Side-chain swaps in a minibinder against human Mucin-6

The target was human Mucin-6 (MUC6), with this sequence: GHCSLEGGSFVTTFDARPYRFHGTCTYILLQSPQLPEDGALMAVYDKSGVSHSETSLVAVVYLSRQDKIVISQDEVVTNNGEAKWLPYKTRNITVFRQTSTHLQMATSFGLELVVQLRPIFQAYVTVGPQFRGQTRGLCGNFNGDTTDDFTTSMGIAEGTASLFVDSWRAGNCPAALERETDPCS

The starting design was this 85-residue minibinder: SMKRIRVYIEVEGDPEKIEEAAEKIKEIAKELGVPVIVYVREEDGKTVVVILVEGDEEKVKEFVERVREILKELGAKVEVEEEEL

Here is the predicted structure of the unmutated complex.
């Protein structure tokens, strides 16, 4: 299964359902019982700096009981708040530079993350077949059916991306006024 | 000298009431200046809300106390785990 986070807040789910949203928050990309130690993959979005209505990916976070690995657009990788030299290895996770512009997080539990650092910060999530029907979050449920990929954190299938995405917010968001229109654009 | 901790608060209960409380919980985190992550997980067919908070021990413990009171009023089942950072 493949999920992508591209351009300005474009997402394609594991079931190939594309959507776009605008938001400045941390969101749950992927949860699954297949991720050890209550693991979750999260994405951080912020204003892209040109227009108030434009948002883009600024970091990807893998969170578990053991680790809080952050890969950010400043090209720094941290675990539990400490900067790490690449290649960086734990028991189950290796983070390494794939190319001059791409980092990769490989795991022993069927999750792979590739982060494009330049020219635009983008992320590509790959999960093994054991994840089928067992995922939740912005990457959808990986059940082969796009009609329920917009399932909220409360288990409700929505018809619009906005309600679905809002349900997966996971952190302190910027003040709502920063998401309002730019009065001087 | 200042001790930093990470606390996981795991909550089972009425999902609608827990979702309603989530915004208040995030407001408390903002007031105390502690970073918080609130997300939903499924365990054995049950919805579990996880509240992860970390920071200065004194502020985090105040956060946990205030959040436990809110959750108690909702009749939610709560488990708390603390880790030193």
């Amino acid at each position: 299964g493949h999920c992508s986070l591209e351009g300005g807040s474009f997402v394609t789910t594991f079931d190939a359902r594309p959507y776009r949203f605008h938001g400045t928050c941390t969101y749950i990309l992927l949860q699954s019982p297949q991720l050890p130690e209550d693991g979750a993959l999260m994405a951080v979005y912020d204003k892209s700096g040109v227009s108030h209505s434009e948002t883009s990916l600024v970091a990807v976070v893998y969170l578990s009981r053991q680790d809080k690995i952050v890969i950010s657009q400043d090209e720094v990788v941290t675990n539990n708040g400490e900067a790490k030299w690449l290649p960086y290895k734990t028991r189950n996770i290796t983070v390494f530079r794939q190319t001059s512009t791409h980092l990769q997080m490989a795991t022993s539990f069927g999750l792979e993350l590739v982060v494009q650092l330049r020219p635009i910060f983008q992320a590509y999530v790959t999960v093994g077949p054991q994840f089928r029907g067992q995922t939740r979050g912005l990457c959808g449920n990986f059940n082969g059916d796009t009609t329920d990929d917009f399932t909220t954190s409360m288990g409700i299938a929505e018809g619009t991306a906005s309600l679905f995405v809002d349900s997966w917010r996971a952190g302190n968001c910027p003040a709502a006024l920063e998401r309002e229109t730019d009065p001087c654009s | 000298s200042m001790k930093r901790i990470r606390v996981y608060i795991e909550v089972e209960g009425d999902p609608e009431k827990i979702e309603e409380a989530a915004e208040k919980i995030k407001e408390i985190a903002k007031e105390l200046g502690v970073p918080v992550i609130v997300y939903v997980r499924e365990e054995d067919g049950k919805t579990v809300v996880v509240i992860l908070v970390e920071g200065d021990e004194e502020k985090v413990k105040e956060f946990v106390e205030r959040v436990r009171e809110i959750l108690k009023e909702l009749g939610a089942k709560v488990e708390v785990e603390e880790e030193e950072l």

However plausible, the structures and binding effects described here were computed, not measured.

The first candidate combined P15M and Y39H. The binder's Pro15, in helix 1, had rested against target Met154, and its Tyr39, in strand 2, against target Ile28 and Met42. For this pair, the model expected binding to fall. No reliable pose emerged, so the new contacts were unknown. A smaller, more polar histidine may have suited that hydrophobic patch poorly, but either swap could have been responsible. The starting design remained the reference.

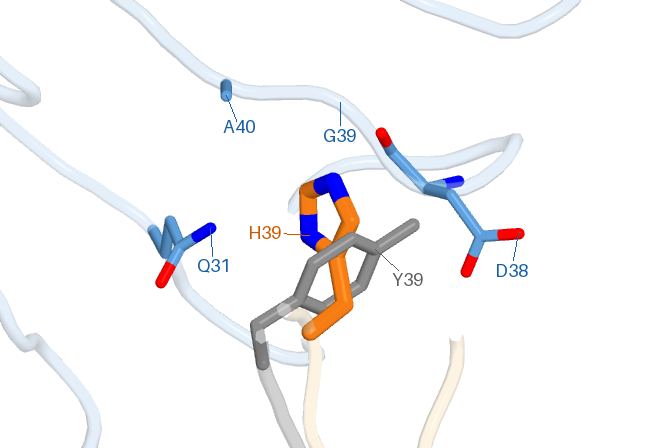
Y39H near target Gln31, Asp38 and Ala40, with the old binder laid onto the new pose, the old side chain gray, the new one orange and target residues blue. Each close-up shows one of several predicted models, with close polar atoms joined by dashes; the discussion ignores those that don't recur across predictions.

Next came A29L in helix 1 and E83Q in strand 4. Binder Ala29 had lacked a steady partner, and Glu83 had only grazed target Arg65. Under these swaps, predicted affinity did not move appreciably, and neither was kept. Leu29 brushed target Asn172, and Gln83 hydrogen-bonded to the backbone of target Arg65. The pose shifted, adding hydrogen bonds but giving up packing on target Met154 and Ala170, perhaps an even trade.

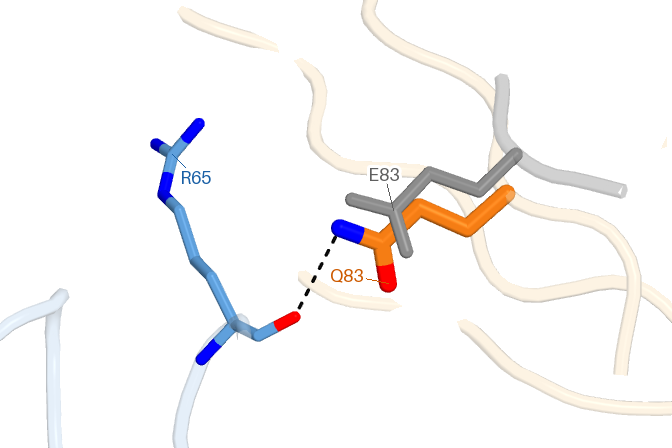
E83Q beside target Arg65.

I37L and Y39W both altered strand 2, where Ile37 had touched target Met42 and Ala170, and Tyr39 target Ile28 and Met42. Modelled binding by this variant surpassed that of the reference, which it replaced. Leu37 lay against target Thr26, while Trp39 kept the tyrosine's partners and added target Leu63 and Ala170. Broader coverage of this largely nonpolar surface probably helped, though the two contributions could not be separated.

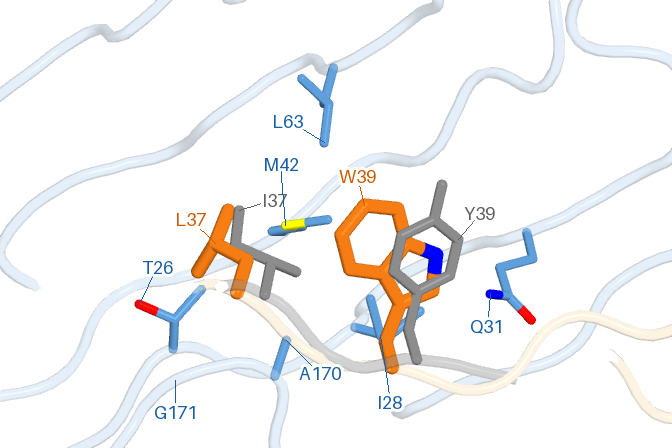
Y39W and I37L among target Thr26, Ile28, Met42, Leu63 and Ala170.

W39F alone then replaced the tryptophan lying across target Ile28, Met42, Leu63 and Ala170. The model expected binding to rise slightly, and the swap was carried forward. Phe39 reached the same residues, and binder Leu37 gained contact with target Ala170. A single ring was apparently enough here, and it may have left its neighbor more room.

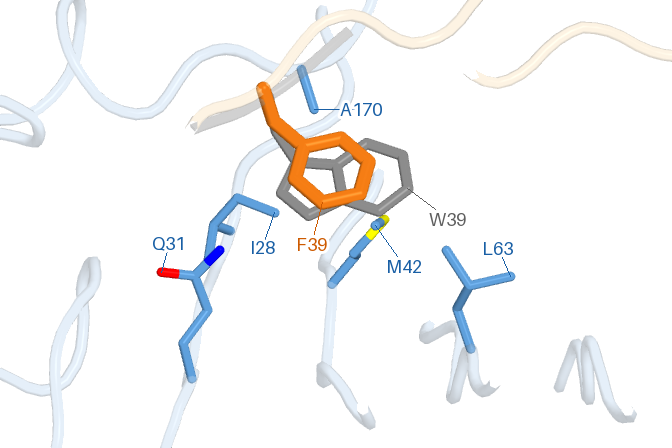
W39F against target Ile28, Met42, Leu63 and Ala170.

R4E, R6Y and Y8W were made together in strand 1. Arg4 had no lasting contact, Arg6 had hydrogen-bonded to target Asn80, and Tyr8 had bonded to the target's Ser64 backbone while leaning on its Arg65. Under these swaps, computed affinity moved sharply downward, and the candidate was dropped. The binder could not be placed with confidence, leaving no contacts to show which swap mattered.

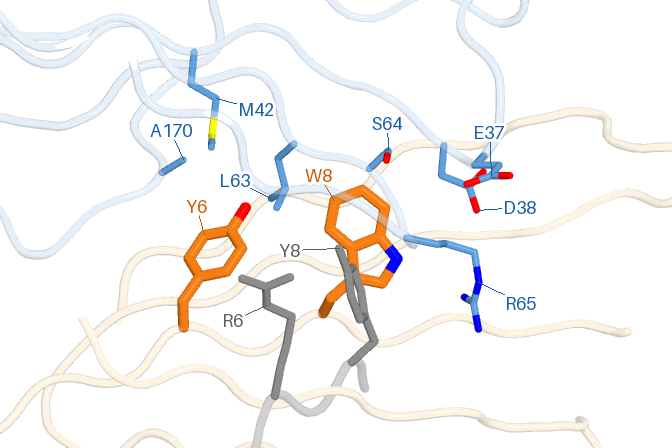
Y8W and R6Y near target Asp38, Leu63, Ser64 and Arg65.

Another candidate joined K26T and K30T in helix 1 with L37I. Lys26 had packed against target Asn172 and made a backbone hydrogen bond to it, Lys30 had skimmed the same residue, and Leu37 had touched target Thr26, Met42 and Ala170. Predicted binding trailed far behind that of the reference, which stayed. Without a trustworthy pose the cause was uncertain, although two beta-branched threonines could have destabilized the helix.

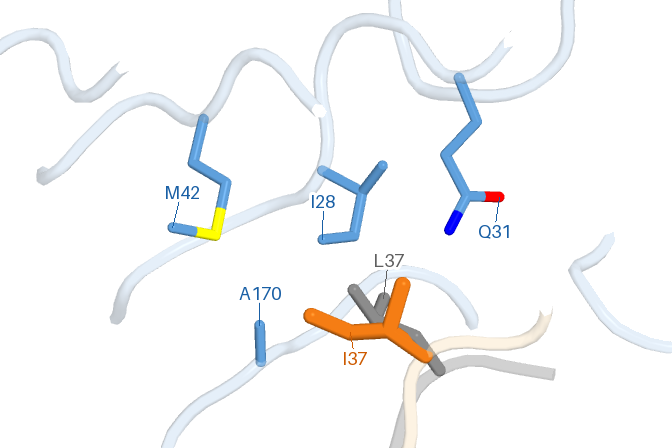
L37I near target Ile28, Met42 and Ala170, with the old binder laid onto the new pose.

K30S, L37Y and E42Q followed. Binder Lys30 had lain just within reach of target Asn172, Leu37 on target Thr26, Met42 and Ala170, and Glu42, in strand 2, on target Arg136. For this set, the model expected binding to fall, and it was not kept. Ser30 hydrogen-bonded to target Asn172 and Tyr37 to target Lys68, while Gln42 stayed on Arg136. However, binder Phe39 lost target Met42 and Leu63, suggesting that the added polar contacts did not repay the lost packing.

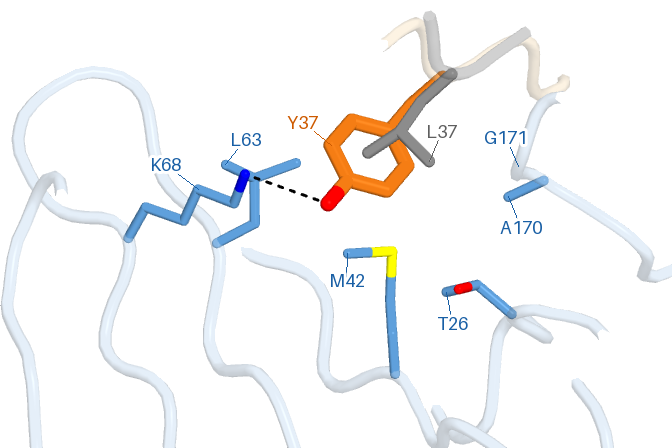
L37Y among target Thr26, Met42, Lys68 and Ala170.

The next swaps were E23L and K26E in helix 1 and P35E in strand 2. Of the old binder residues, only Lys26 had a steady partner, target Asn172. Under these changes, predicted affinity moved upward, and the candidate became the reference. Glu35 formed a salt bridge with target Lys68, Glu26 touched target Gly171, and Leu23 found no regular partner. Binder Val38 also gained a backbone hydrogen bond with Gly171, and Glu83 a salt bridge with target Arg65. Better charge pairing was a plausible reason, though no swap was isolated.

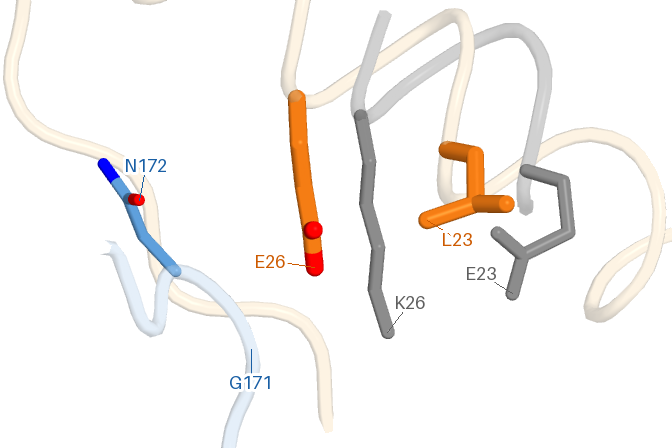
K26E and E23L with target Gly171 and Asn172.

L37F was then paired with V40Y in strand 2. Leu37 had covered target Thr26, Met42 and Ala170, while Val40 had touched target Ser153 and bonded through its backbone to target Gln31. Computed binding fell far short of that of the reference, so both were set aside. Phe37 sat on target Met42, Leu63 and Lys68, and Tyr40 added target Met154. Binder Glu10 lost its salt bridge to target Arg65, and Pro15 its contact with Met154. Together, the larger rings may have disturbed the binder's seating.

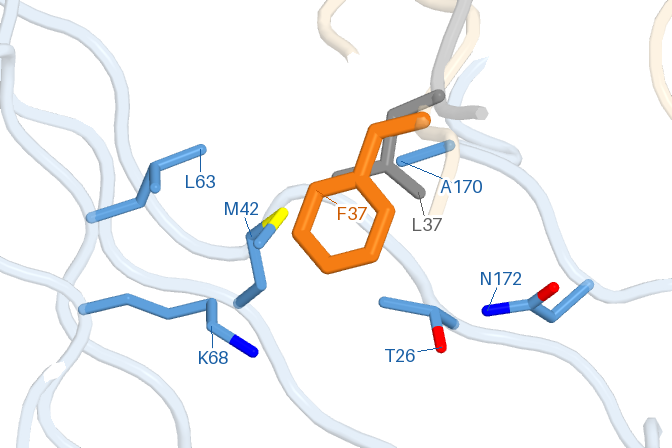
L37F near target Met42, Leu63 and Lys68.

Y8W and L37F made up the following candidate. Tyr8 had engaged the target's Ser64 backbone and Arg65, and Leu37 the target's Thr26, Met42 and Ala170. For this pair, the model expected binding to rise, and both were adopted. Trp8 spread over target Leu63, Ser64 and Arg65, while Phe37 kept the leucine's partners. The added aromatic surface probably outweighed the contacts lost elsewhere. Both swaps had appeared in candidates that fared far worse, so those results seemed to depend on the accompanying residues.

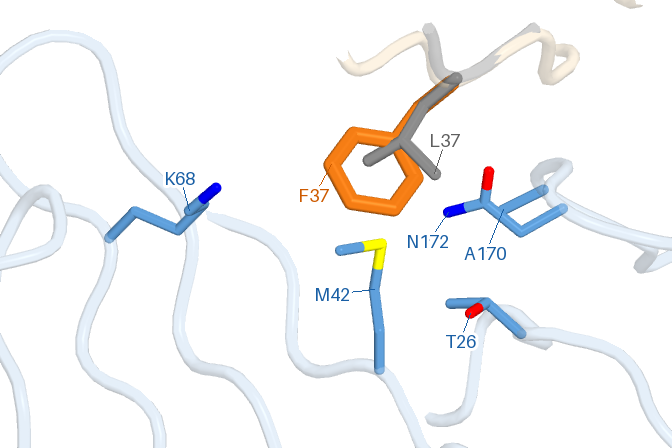
L37F against target Thr26, Met42 and Ala170.

W8Y, F37I and L52F came next. Trp8 had spanned target Leu63 to Arg65, Phe37 had covered target Thr26, Met42 and Ala170, and Leu52, in strand 3, had touched Leu63. Under these swaps, modelled affinity moved steeply downward, and the reference stood. In a shifted pose, Tyr8 hydrogen-bonded to target Asp38, Ile37 left Thr26 and reached target Leu63 and Asn172, and Phe52 took over the tryptophan's partners. The likely costs included binder Glu10's lost salt bridge to Arg65 and Val38's lost backbone bond with Ala170.

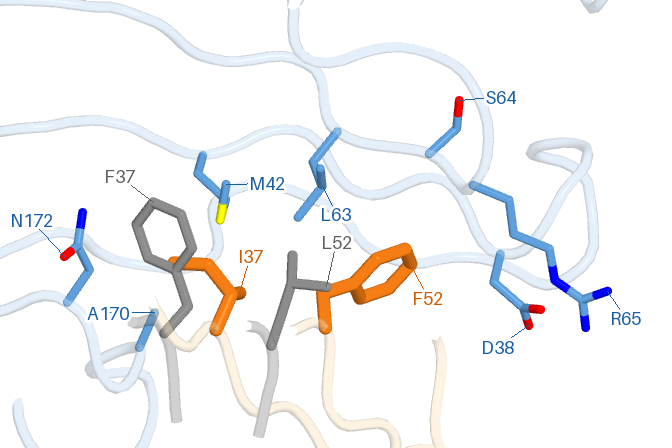
F37I and L52F among target Met42, Leu63, Ser64, Arg65 and Ala170.

E19F in helix 1 was combined with V40I. Glu19 had scarcely reached target Met154, and Val40 had contacted target Gln31 and Ser153. Predicted binding by this variant surpassed that of the reference, and it took over. Phe19 lay against target Ser167 and Arg169, with a backbone hydrogen bond to the latter. Ile40 kept the valine's contacts and added Met154. Burying more of these target loops probably explained the joint gain.

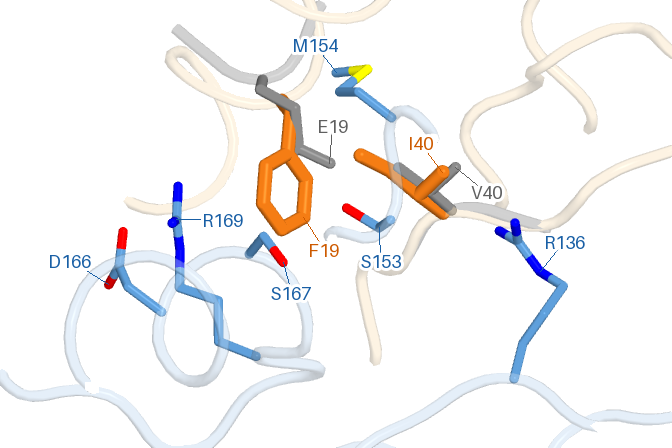
V40I and E19F beside target Ser153, Met154, Ser167 and Arg169.

E26Y and L52W were tried together. Binder Glu26 had touched target Gly171 and hydrogen-bonded to the backbones of target Asn172 and Cys173, while Leu52 had rested on target Leu63. The model expected binding to hold about level, so the reference was retained. Tyr26 bonded to the Gly171 backbone and lay along Gly171 and Asn172, and Trp52 added target Lys68. These gains may have been offset by lost salt bridges from binder Arg41 to target Asp38 and from binder Glu54 to Lys68.

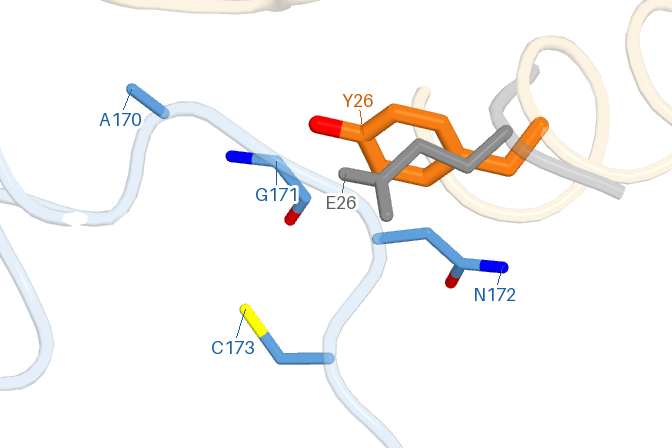
E26Y beside target Gly171, Asn172 and Cys173.

E10I in strand 1 was then paired with E26Y. Glu10 had formed a salt bridge with target Arg65 while sitting near the like-charged target Asp38, and Glu26 had held the target's Gly171 to Cys173 loop. Under this pair, predicted affinity moved downward, and neither was kept. Ile10 made no stable contact, and Tyr26 behaved as before. The salt bridge was probably worth more than any relief from repulsion, especially as binder Glu43 now approached Asp38.

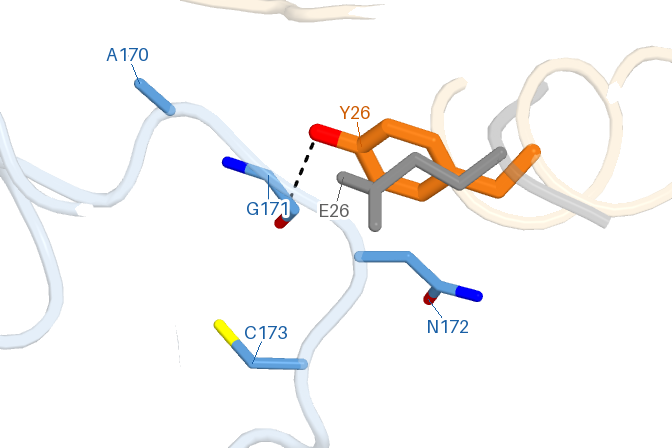
E26Y along the target loop from Ala170 to Cys173.

E26T and I40K replaced the glutamate on that same loop and the isoleucine on target Ser153 and Met154. Computed binding trailed that of the reference, which remained in place. Thr26 touched target Pro174 without the glutamate's hydrogen bonds. Lys40 kept the earlier contacts and added a hydrogen bond to Ser153, but neighboring binder Arg41 lost its packing and salt bridge with target Asp38. Either loss could have accounted for the decline.

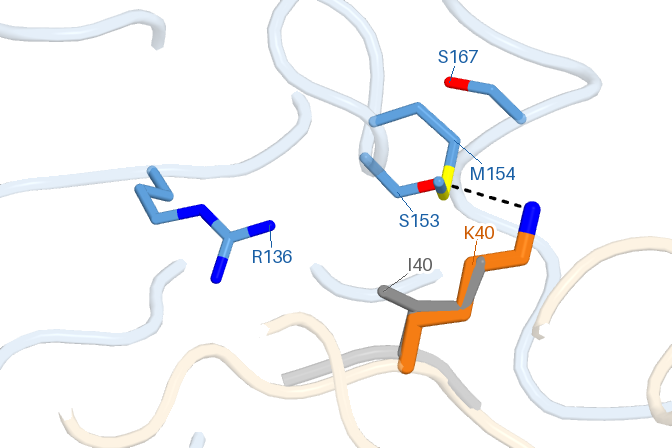
I40K near target Arg136, Ser153 and Met154.

Another candidate carried E26Y with V48T. Glu26 had bonded to the backbone of target Asn172 and Cys173, while Val48, in strand 3, had no consistent target contact. For these swaps, the model expected binding to fall, and they were discarded. Tyr26 lay on target Gly171 and Asn172 without a hydrogen bond, Thr48 stayed off the target, and binder Phe19 lost its packing on target Arg169. A looser hold on this loop was a possible cause, as was an indirect effect of threonine on the fold.

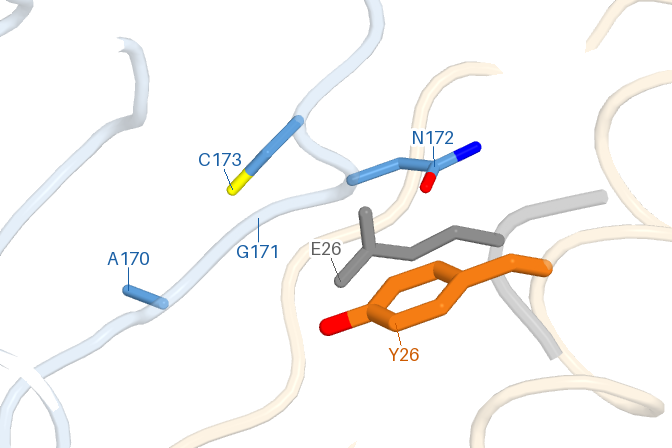
E26Y with target Ala170, Gly171, Asn172 and Cys173.

F39Y was combined with T47L and L52W in strand 3. Phe39 had covered target Ile28, Leu63 and Ala170, Thr47 had grazed target Ser153 and Met154, and Leu52 had touched Leu63. Under these swaps, predicted affinity moved slightly upward, and all were kept. Tyr39 retained the same partners, Leu47 settled on Met154, and Trp52 spanned target Leu63 and Lys68. Binder Phe37 also reached Leu63. The extra nonpolar contact may have narrowly outweighed the lost salt bridge between binder Glu54 and Lys68.

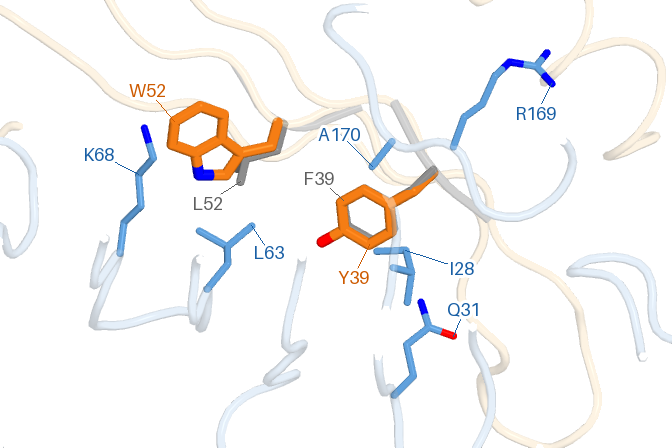
F39Y and L52W among target Ile28, Leu63, Lys68 and Ala170.

That candidate was the best overall, with a confidently modelled interface and predicted binding far above that of the start. Its sequence was: SMKRIRVWIEVEGDPEKIFEAALKIEEIAKELGVEVFVYIREEDGKLVVVIWVEGDEEKVKEFVERVREILKELGAKVEVEEEEL

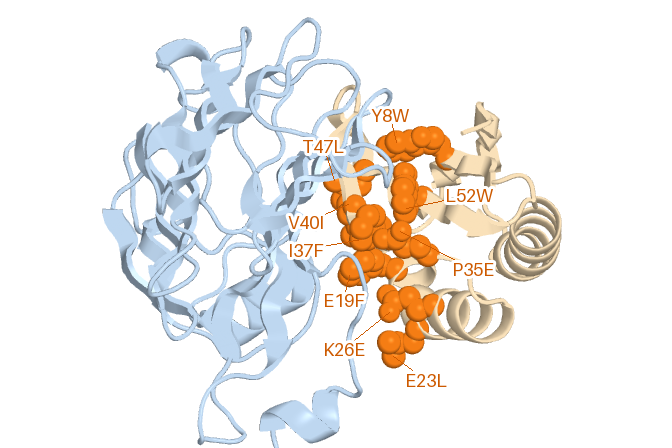
The final complex, with the target pale blue, the binder pale orange and side chains that differ from the start as orange spheres.

The predictions favored an interface centered on binder strand 2, with aromatic rings over the target's Thr26, Ile28, Met42, Leu63 and Ala170. That meant phenylalanine at binder position 37 and phenylalanine or tyrosine at 39, flanked by backbone hydrogen bonds from positions 38 and 40 to target Ala170 and Gln31. Around this center they favored binder Trp8 along target Leu63 to Arg65, Phe19 on target Arg169, and aliphatic Ile40 and Leu47 on target Met154, with weaker support for Trp52. The favored charge pairings placed binder Glu10 and Glu81 opposite target Arg65, and binder Glu35 opposite target Lys68.

The predictions went against candidates that removed the acid at binder position 10, or placed histidine at 39, tyrosine at 37, tyrosine or lysine at 40, or threonine at 26 or 48. Returning to isoleucine at 37 also accompanied large predicted losses, and tyrosine at 26 never came with a gain. Because nearly all swaps were made in groups, these preferences depended on context. In general, the model favored added nonpolar coverage that left the binder seated as before, and gave little reward for new hydrogen bonds that came at the cost of packing or salt bridges.